# Fitting a nanobody to the bacterial ribonuclease VapC

A tryptophan on a helix of VapC was the most distinctive residue of this binding site. It offered a nanobody both a large ring to lean against and a backbone to hydrogen-bond with, amid aliphatic side chains, aspartates and arginines.

Target sequence: MAFVLDCSVALAWVLPDEGNAYADGLLDRLVAEGAVVPPVWPLEVGNVLLTALRQRRIRQTELEPIIERLERLPIEIDIGATDHALAAVLVLAGQHGLTTYDASYLDLAQRRKLPLATLDKKLRAACLAAKVEVL

Starting nanobody: QVQLQESGGGLVQAGGSLRLSCAASGRTDSIHLMAWFRQTPGKEREFVAAINWSSGSTLYADSVKGRLTISRGNAKNTVSLQMNVLKPDDTAVYYCAALTYQGLFAALYWGQGTQVTVSS

A model of the two together, with the target as the first chain:
């Protein structure tokens, strides 16, 4: 059974200084079960990588290897539910005080009945309120 | 970089057994887990089994529980897949995979695959 993967957890696997026990503990499950992410994922990852480059946490020459490592991990983009997502995402964002990016992860977890992996305290609290299993 | 070499594939009759092996070479000090996947033509690659390198904990796909066993091999950085009571549905290319993680960078590496054919 797959799990919904928040961007921050995946970046802990591929950025310097982002490693932590929570993200480490999910690697076996990632390989065995795979992860699913909303369509906003690539833009969110891109923004974080660009910020890391500007802050000199990574060098330009490291960018393509990092992207390649991410693309080789068993992470699937859920493109099949885009037609009905806007209204559901806006409602969830309003109900839980989330950004629309964070609400898209919660929406995906609800629709697919999957657990969600995140380090974000607001998103974790929203999972509890929405009765979505948080890992 | 990690290189993976599978061995032990071949042709076997239904009900028979095979033992697959995978040896990892290169920068193997960061191996976090090793795993087996399989793929039949026209289907996506399917998880079979994994073993965590430090804890020894194992994970299995439901479809193979009780028949296939993953274990560490006798040689360093080697894993085995013992395959028992084989069925025609087990026919596939079996791939070894290694997930490395040096505290900063996760990376997933694949072998070239070994064919297992189970005849009825």

Every structure and binding outcome described here was computed, not measured. Residues are numbered sequentially along each chain, without an antibody numbering scheme.

At the start, the nanobody's CDR3 loop lay against that tryptophan, target W13, while CDR1, CDR2 and the framework met target L27, D28, V31 and A32. Each variant was made from the best design so far, called the parent, and compared with it.

## F105S

F105 in CDR3, which rested against target V14, L15, P16 and R69, was mutated to serine. The variant ranked far worse and was dropped. No reliable pose emerged, probably because a small polar side chain could not cover the surface that the ring had occupied.

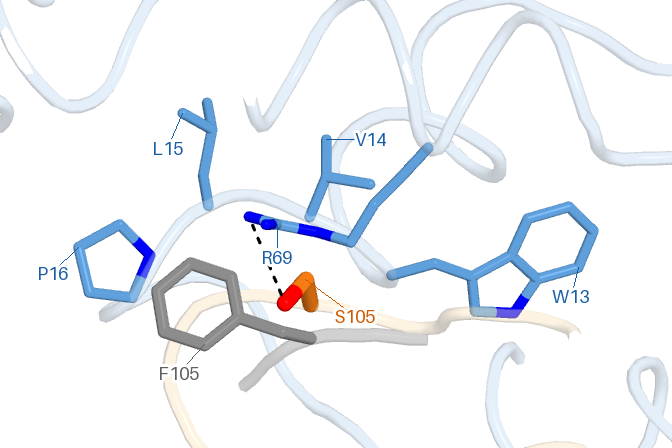
F105S is shown with the old side chain in gray, the new one in orange, and target W13, V14, L15, P16 and R69 in blue. Here and below, any dashes link polar atoms that lie close in one sampled model; the text goes by what most predictions agree on, which may be fewer bonds.

## S57R

S57 in CDR2, with no lasting target contact, became arginine. Predicted binding improved, and this variant became the parent. The arginine found no steady partner either, and binder F105 lost its contact with target V14, so the contacts did not explain the gain.

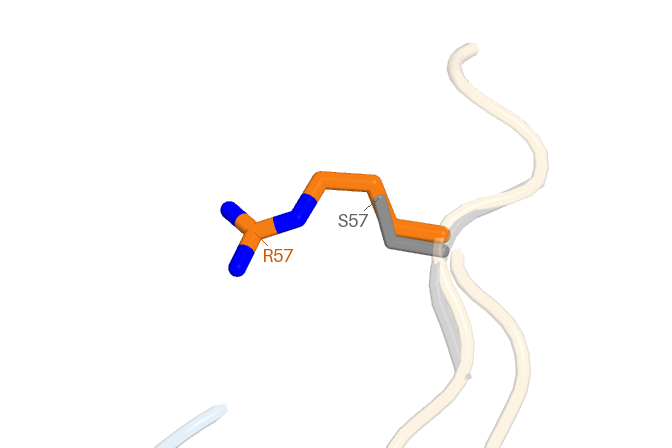
S57R is shown with no target residue near enough to draw.

## Y101R and A107D

In CDR3, Y101 touched target W13, D24 and L27 and hydrogen-bonded to D24, while A107 lay against target R69. The double mutant ranked better, and both mutations were kept.

R101 formed a salt bridge with target D24, hydrogen-bonded to the backbone of A12 and still touched L27. D107 stayed against target R69 and added a salt bridge with R72. Pairing opposite charges plausibly helped, although neither mutation was tested alone.

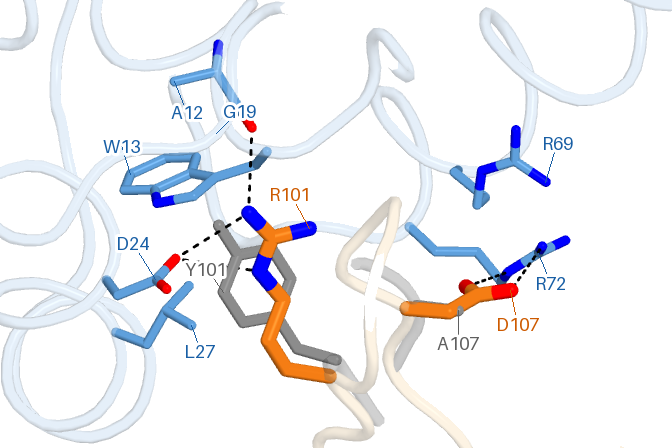
Y101R and A107D are shown with target A12, W13, D24, L27, R69 and R72.

## H32L and L99I

H32 in CDR1 touched target L27 and hydrogen-bonded to D28; L99 in CDR3 sat against target L27 and V31. Mutating both greatly reduced predicted binding, and the parent stayed. The nanobody could not be placed with confidence. Leucine cannot supply histidine's side-chain hydrogen bond, and isoleucine branches closer to the backbone than leucine, so either mutation could have been responsible.

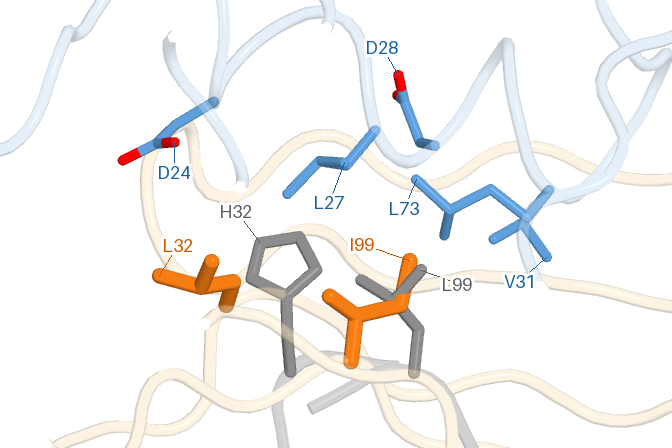
H32L and L99I appear beside target D24, L27, D28, V31 and L73.

## L104G and F105Y

In the parent's CDR3, L104 contacted target P16, and F105 contacted target V14 and R69. This variant ranked better and took over as parent.

G104 only grazed the target from A12 to P16, while Y105 lay against target V14, P16 and R69. Unlike the earlier serine, tyrosine preserved an aromatic ring, and glycine may have let the loop settle more easily. Their contributions could not be separated.

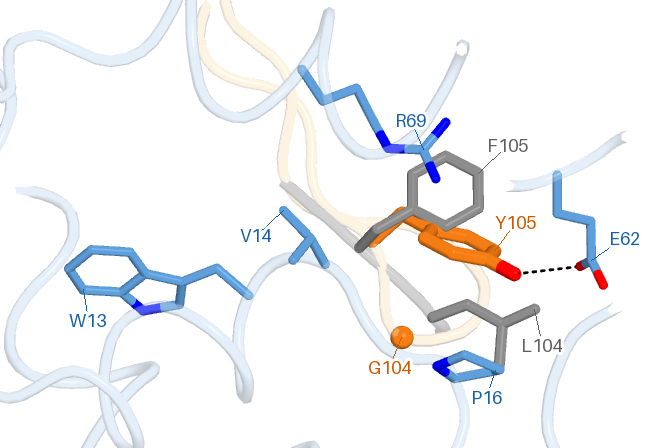
L104G and F105Y are shown with target W13, V14, P16, E62 and R69.

## H32V

Binder H32, the partner of target L27 and D28, was now mutated alone. The variant ranked far worse and was discarded. Valine held no steady contact, and new bonds from binder R101 to the target W13 backbone and from binder D107 to target R69 did not compensate. Histidine's reach and hydrogen bond both seemed likely to matter.

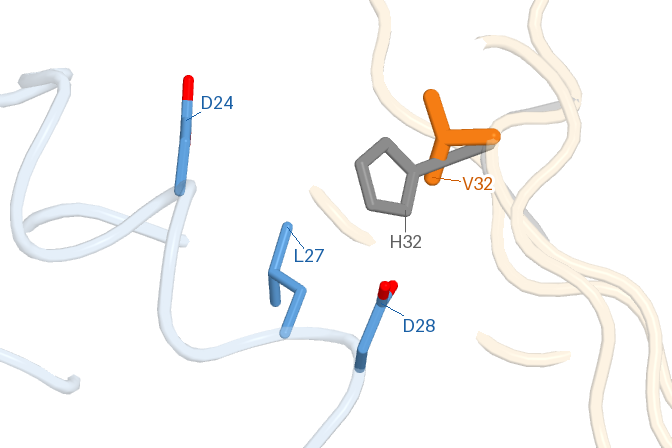
H32V appears beside target D24, L27 and D28.

## R101T

Threonine replaced R101, which in this parent formed a salt bridge with target D24. Predicted binding was essentially unchanged, and the arginine stayed. T101 merely brushed target L27, suggesting that the salt bridge added little, perhaps because exposed charges give up favorable hydration when they pair.

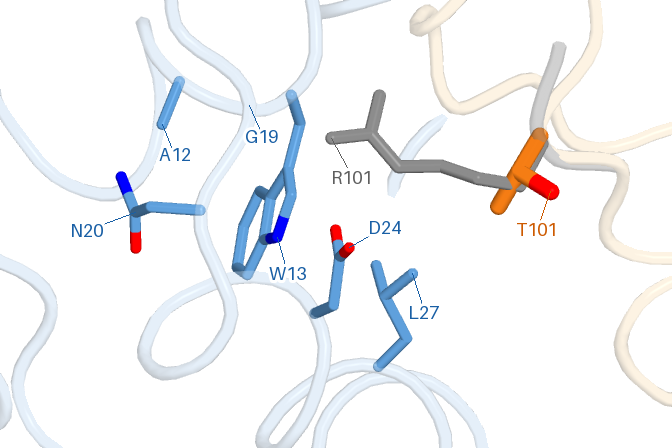
R101T is shown with target A12, W13, D24 and L27.

## S54R, G103P and A106I

Neither S54 in CDR2 nor G103 in CDR3 had a steady target contact. A106 in CDR3 touched target W13, and their backbones shared a hydrogen bond. Together the mutations improved predicted binding, and all three were carried forward.

I106 lacked that hydrogen bond but reached both target W13 and L73. P103 grazed target P16, and R54 found no stable partner. Binder R101 gained contacts with target W13 and L27, while binder Y105 lost those with target V14 and P16. Fuller hydrophobic packing or a stiffer loop might have helped, but no mutation was isolated.

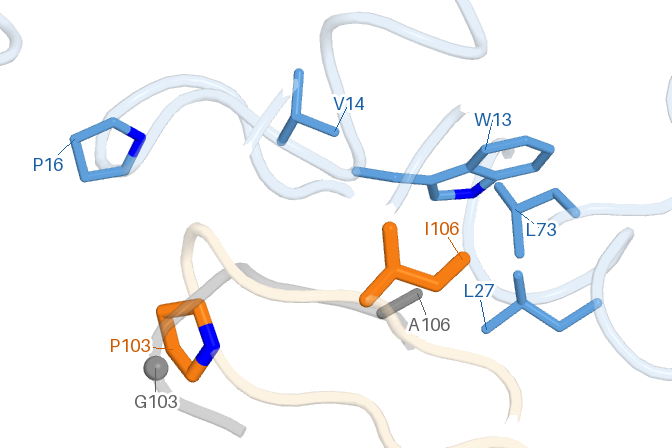
A106I and G103P are shown with target W13, V14, P16, L27 and L73.

## W53L and Q102E

W53 in CDR2 and Q102 in CDR3 had no persistent contact with the target. With both mutated, the design ranked about the same, so the parent was retained. Neither new residue engaged the target, consistent with positions outside the interface.

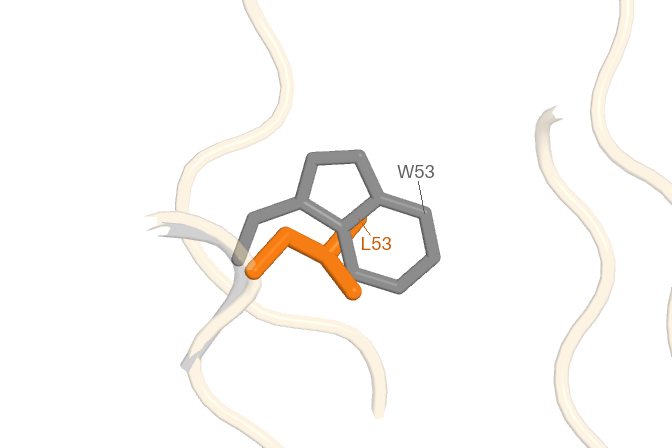
W53L is shown with no target residue close enough to include.

## L33P and I106M

L33 in CDR1 lay against target D28 and V31, and I106 against target W13 and L73. Predicted binding was sharply reduced, and neither mutation was kept.

M106 made broad contacts, including target W13, L27, R69, L70 and L73. However, P33 scarcely reached target D28, binder H32 lost both target L27 and D28, and binder N52 no longer packed against that aspartate. Proline may have distorted CDR1 at a cost that gains in CDR3 could not repay, though methionine could also have contributed.

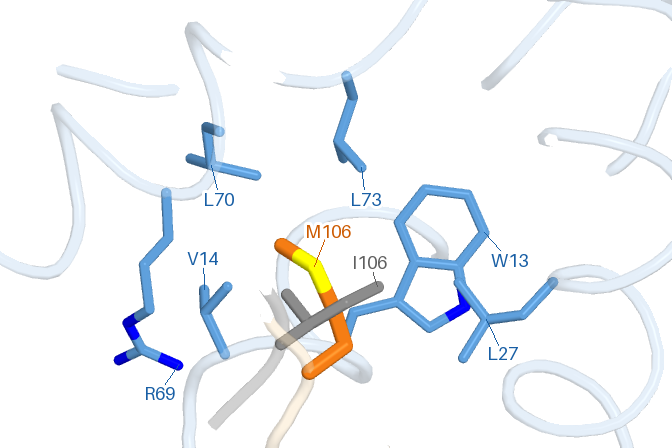
I106M appears among target W13, V14, L27, R69, L70 and L73.

## L33K

The same L33, resting on target D28 and V31, was changed to lysine alone. The variant ranked far worse and was set aside. It gave no trustworthy pose. Although lysine might have paired with the aspartate, this position probably needed a nonpolar side chain against the valine.

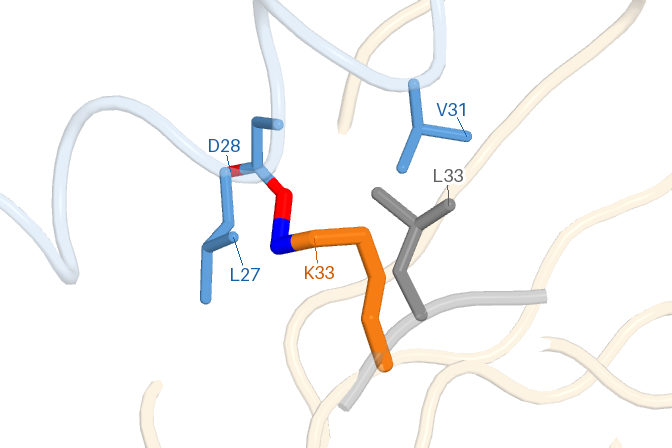
L33K is shown with target L27, D28 and V31.

## L59I and L99W

L59 in CDR2 touched target D28, and L99 touched target L27 and V31. A large reduction in predicted binding followed, leaving the parent in place.

I59 contacted target D28 and A32. W99 kept target V31 but exchanged L27 for L73 and P74, while binder I106 shifted from target L73 to L27. The bulky ring may have disrupted the shared packing, although its effect was not separated from that of L59I.

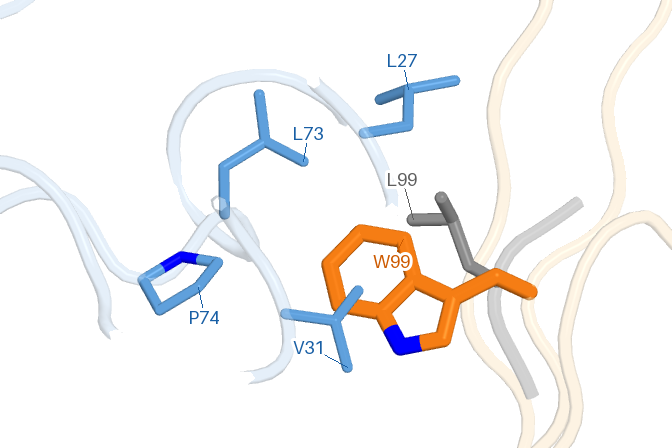
L99W appears beside target L27, V31, L73 and P74.

## P103M

P103, which only skimmed target P16, became methionine. This variant ranked far worse and was not kept. Methionine touched P16 just as lightly, but binder R101 lost its hydrogen bonds to the target A12 and W13 backbones and its packing against W13. Despite some new contacts elsewhere in CDR3, the result suggested that proline had held the loop in a useful shape.

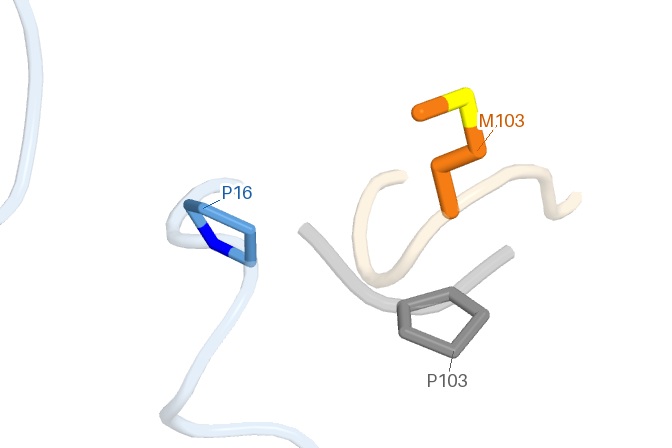
P103M is shown with target P16.

## L108I

L108 in CDR3, in glancing contact with target R72, L73 and P74, became isoleucine. The ranking hardly moved, and leucine was retained. I108 rested against target R72; this peripheral position apparently accepted either isomer.

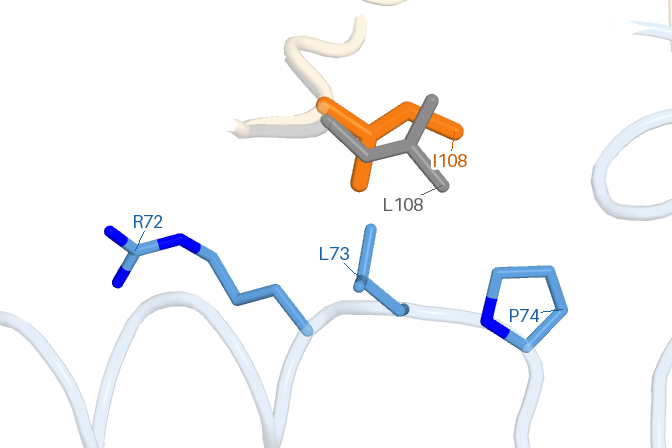
L108I appears beside target R72, L73 and P74.

## L33F and L59P

Binder L33 and L59 both contacted target D28, with L33 also touching target V31. The variant ranked worse, so the parent stood. F33 kept both partners, but P59 had no steady contact, and binder H32 lost its hydrogen bond to target D28. Either the larger ring or the proline could have disturbed the fit around that aspartate.

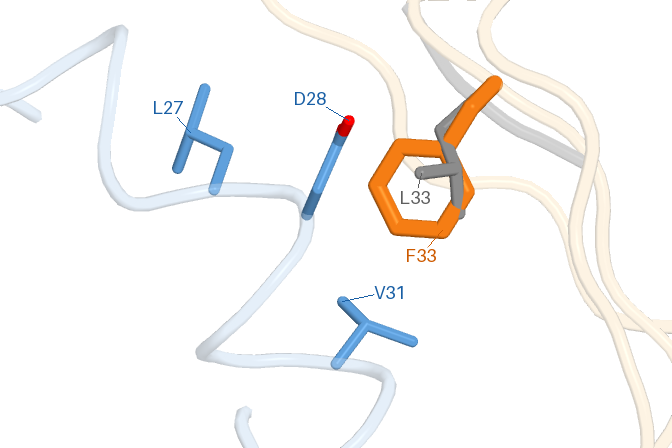
L33F is shown with target L27, D28 and V31.

## H32L, P103L and G104E

H32 engaged target L27 and D28, P103 grazed target P16, and G104 lightly touched target W13 through P16 and R69. Predicted binding was greatly reduced, and the mutations were rejected.

L32 only brushed target L27, and L103 had no steady partner. E104 touched target P16 and hydrogen-bonded to the backbone of target D17, but sat near its negative charge. As with P103M, binder R101 lost its bonds to target A12 and W13. Lost hydrogen bonds, altered loop shape and charge repulsion were all plausible causes.

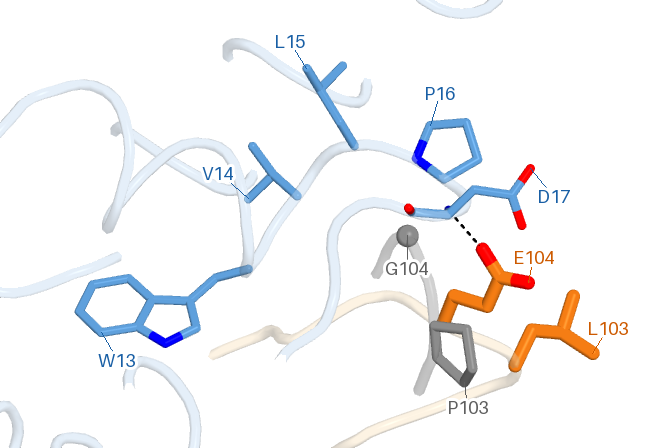
G104E and P103L are shown with target W13, V14, L15, P16 and D17.

## The resulting design and what VapC favored

The best design carried S54R, S57R, Y101R, G103P, L104G, F105Y, A106I and A107D, and it ranked far better than the start, with a confidently predicted interface.

Final nanobody: QVQLQESGGGLVQAGGSLRLSCAASGRTDSIHLMAWFRQTPGKEREFVAAINWRSGRTLYADSVKGRLTISRGNAKNTVSLQMNVLKPDDTAVYYCAALTRQPGYIDLYWGQGTQVTVSS

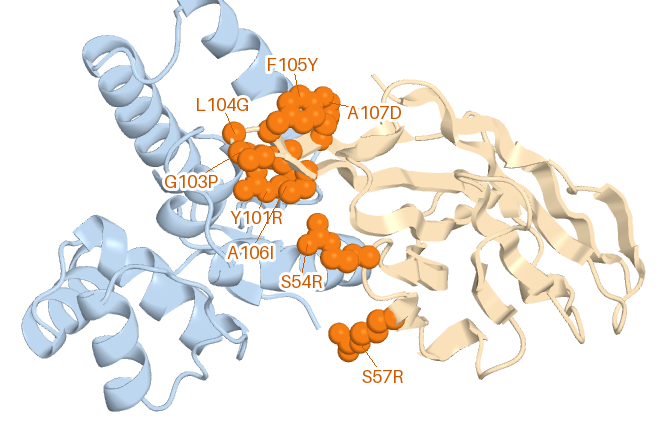
The whole complex is shown with the target in pale blue, the binder in pale orange and the mutated side chains as orange spheres.

The predictions favored preserving the fit around target L27, D28, V31 and A32. Binder H32 and N52 supplied hydrogen bonds to the aspartate, while binder L33, L59 and L99, with framework F37 and F47, supplied nonpolar packing. Single mutations gave the clearest support for histidine at 32 and leucine at 33.

Around target W13, they favored a CDR3 with proline at 103 and an aromatic residue at 105. The best design also had glycine at 104, isoleucine at 106 against target W13 and L73, and aspartate at 107 facing target R72. Binder R101 complemented target D24, although threonine did about as well when tested.

The predictions argued against aliphatic replacements at binder position 32, lysine at 33, a small polar residue at 105 and removal of the proline at 103. Less certainly, they disfavored proline or an aromatic ring at 33 and reshaping the leucines at 59 and 99. Extra CDR3 contacts never made up for losing the hold of CDR1 on target L27 and D28.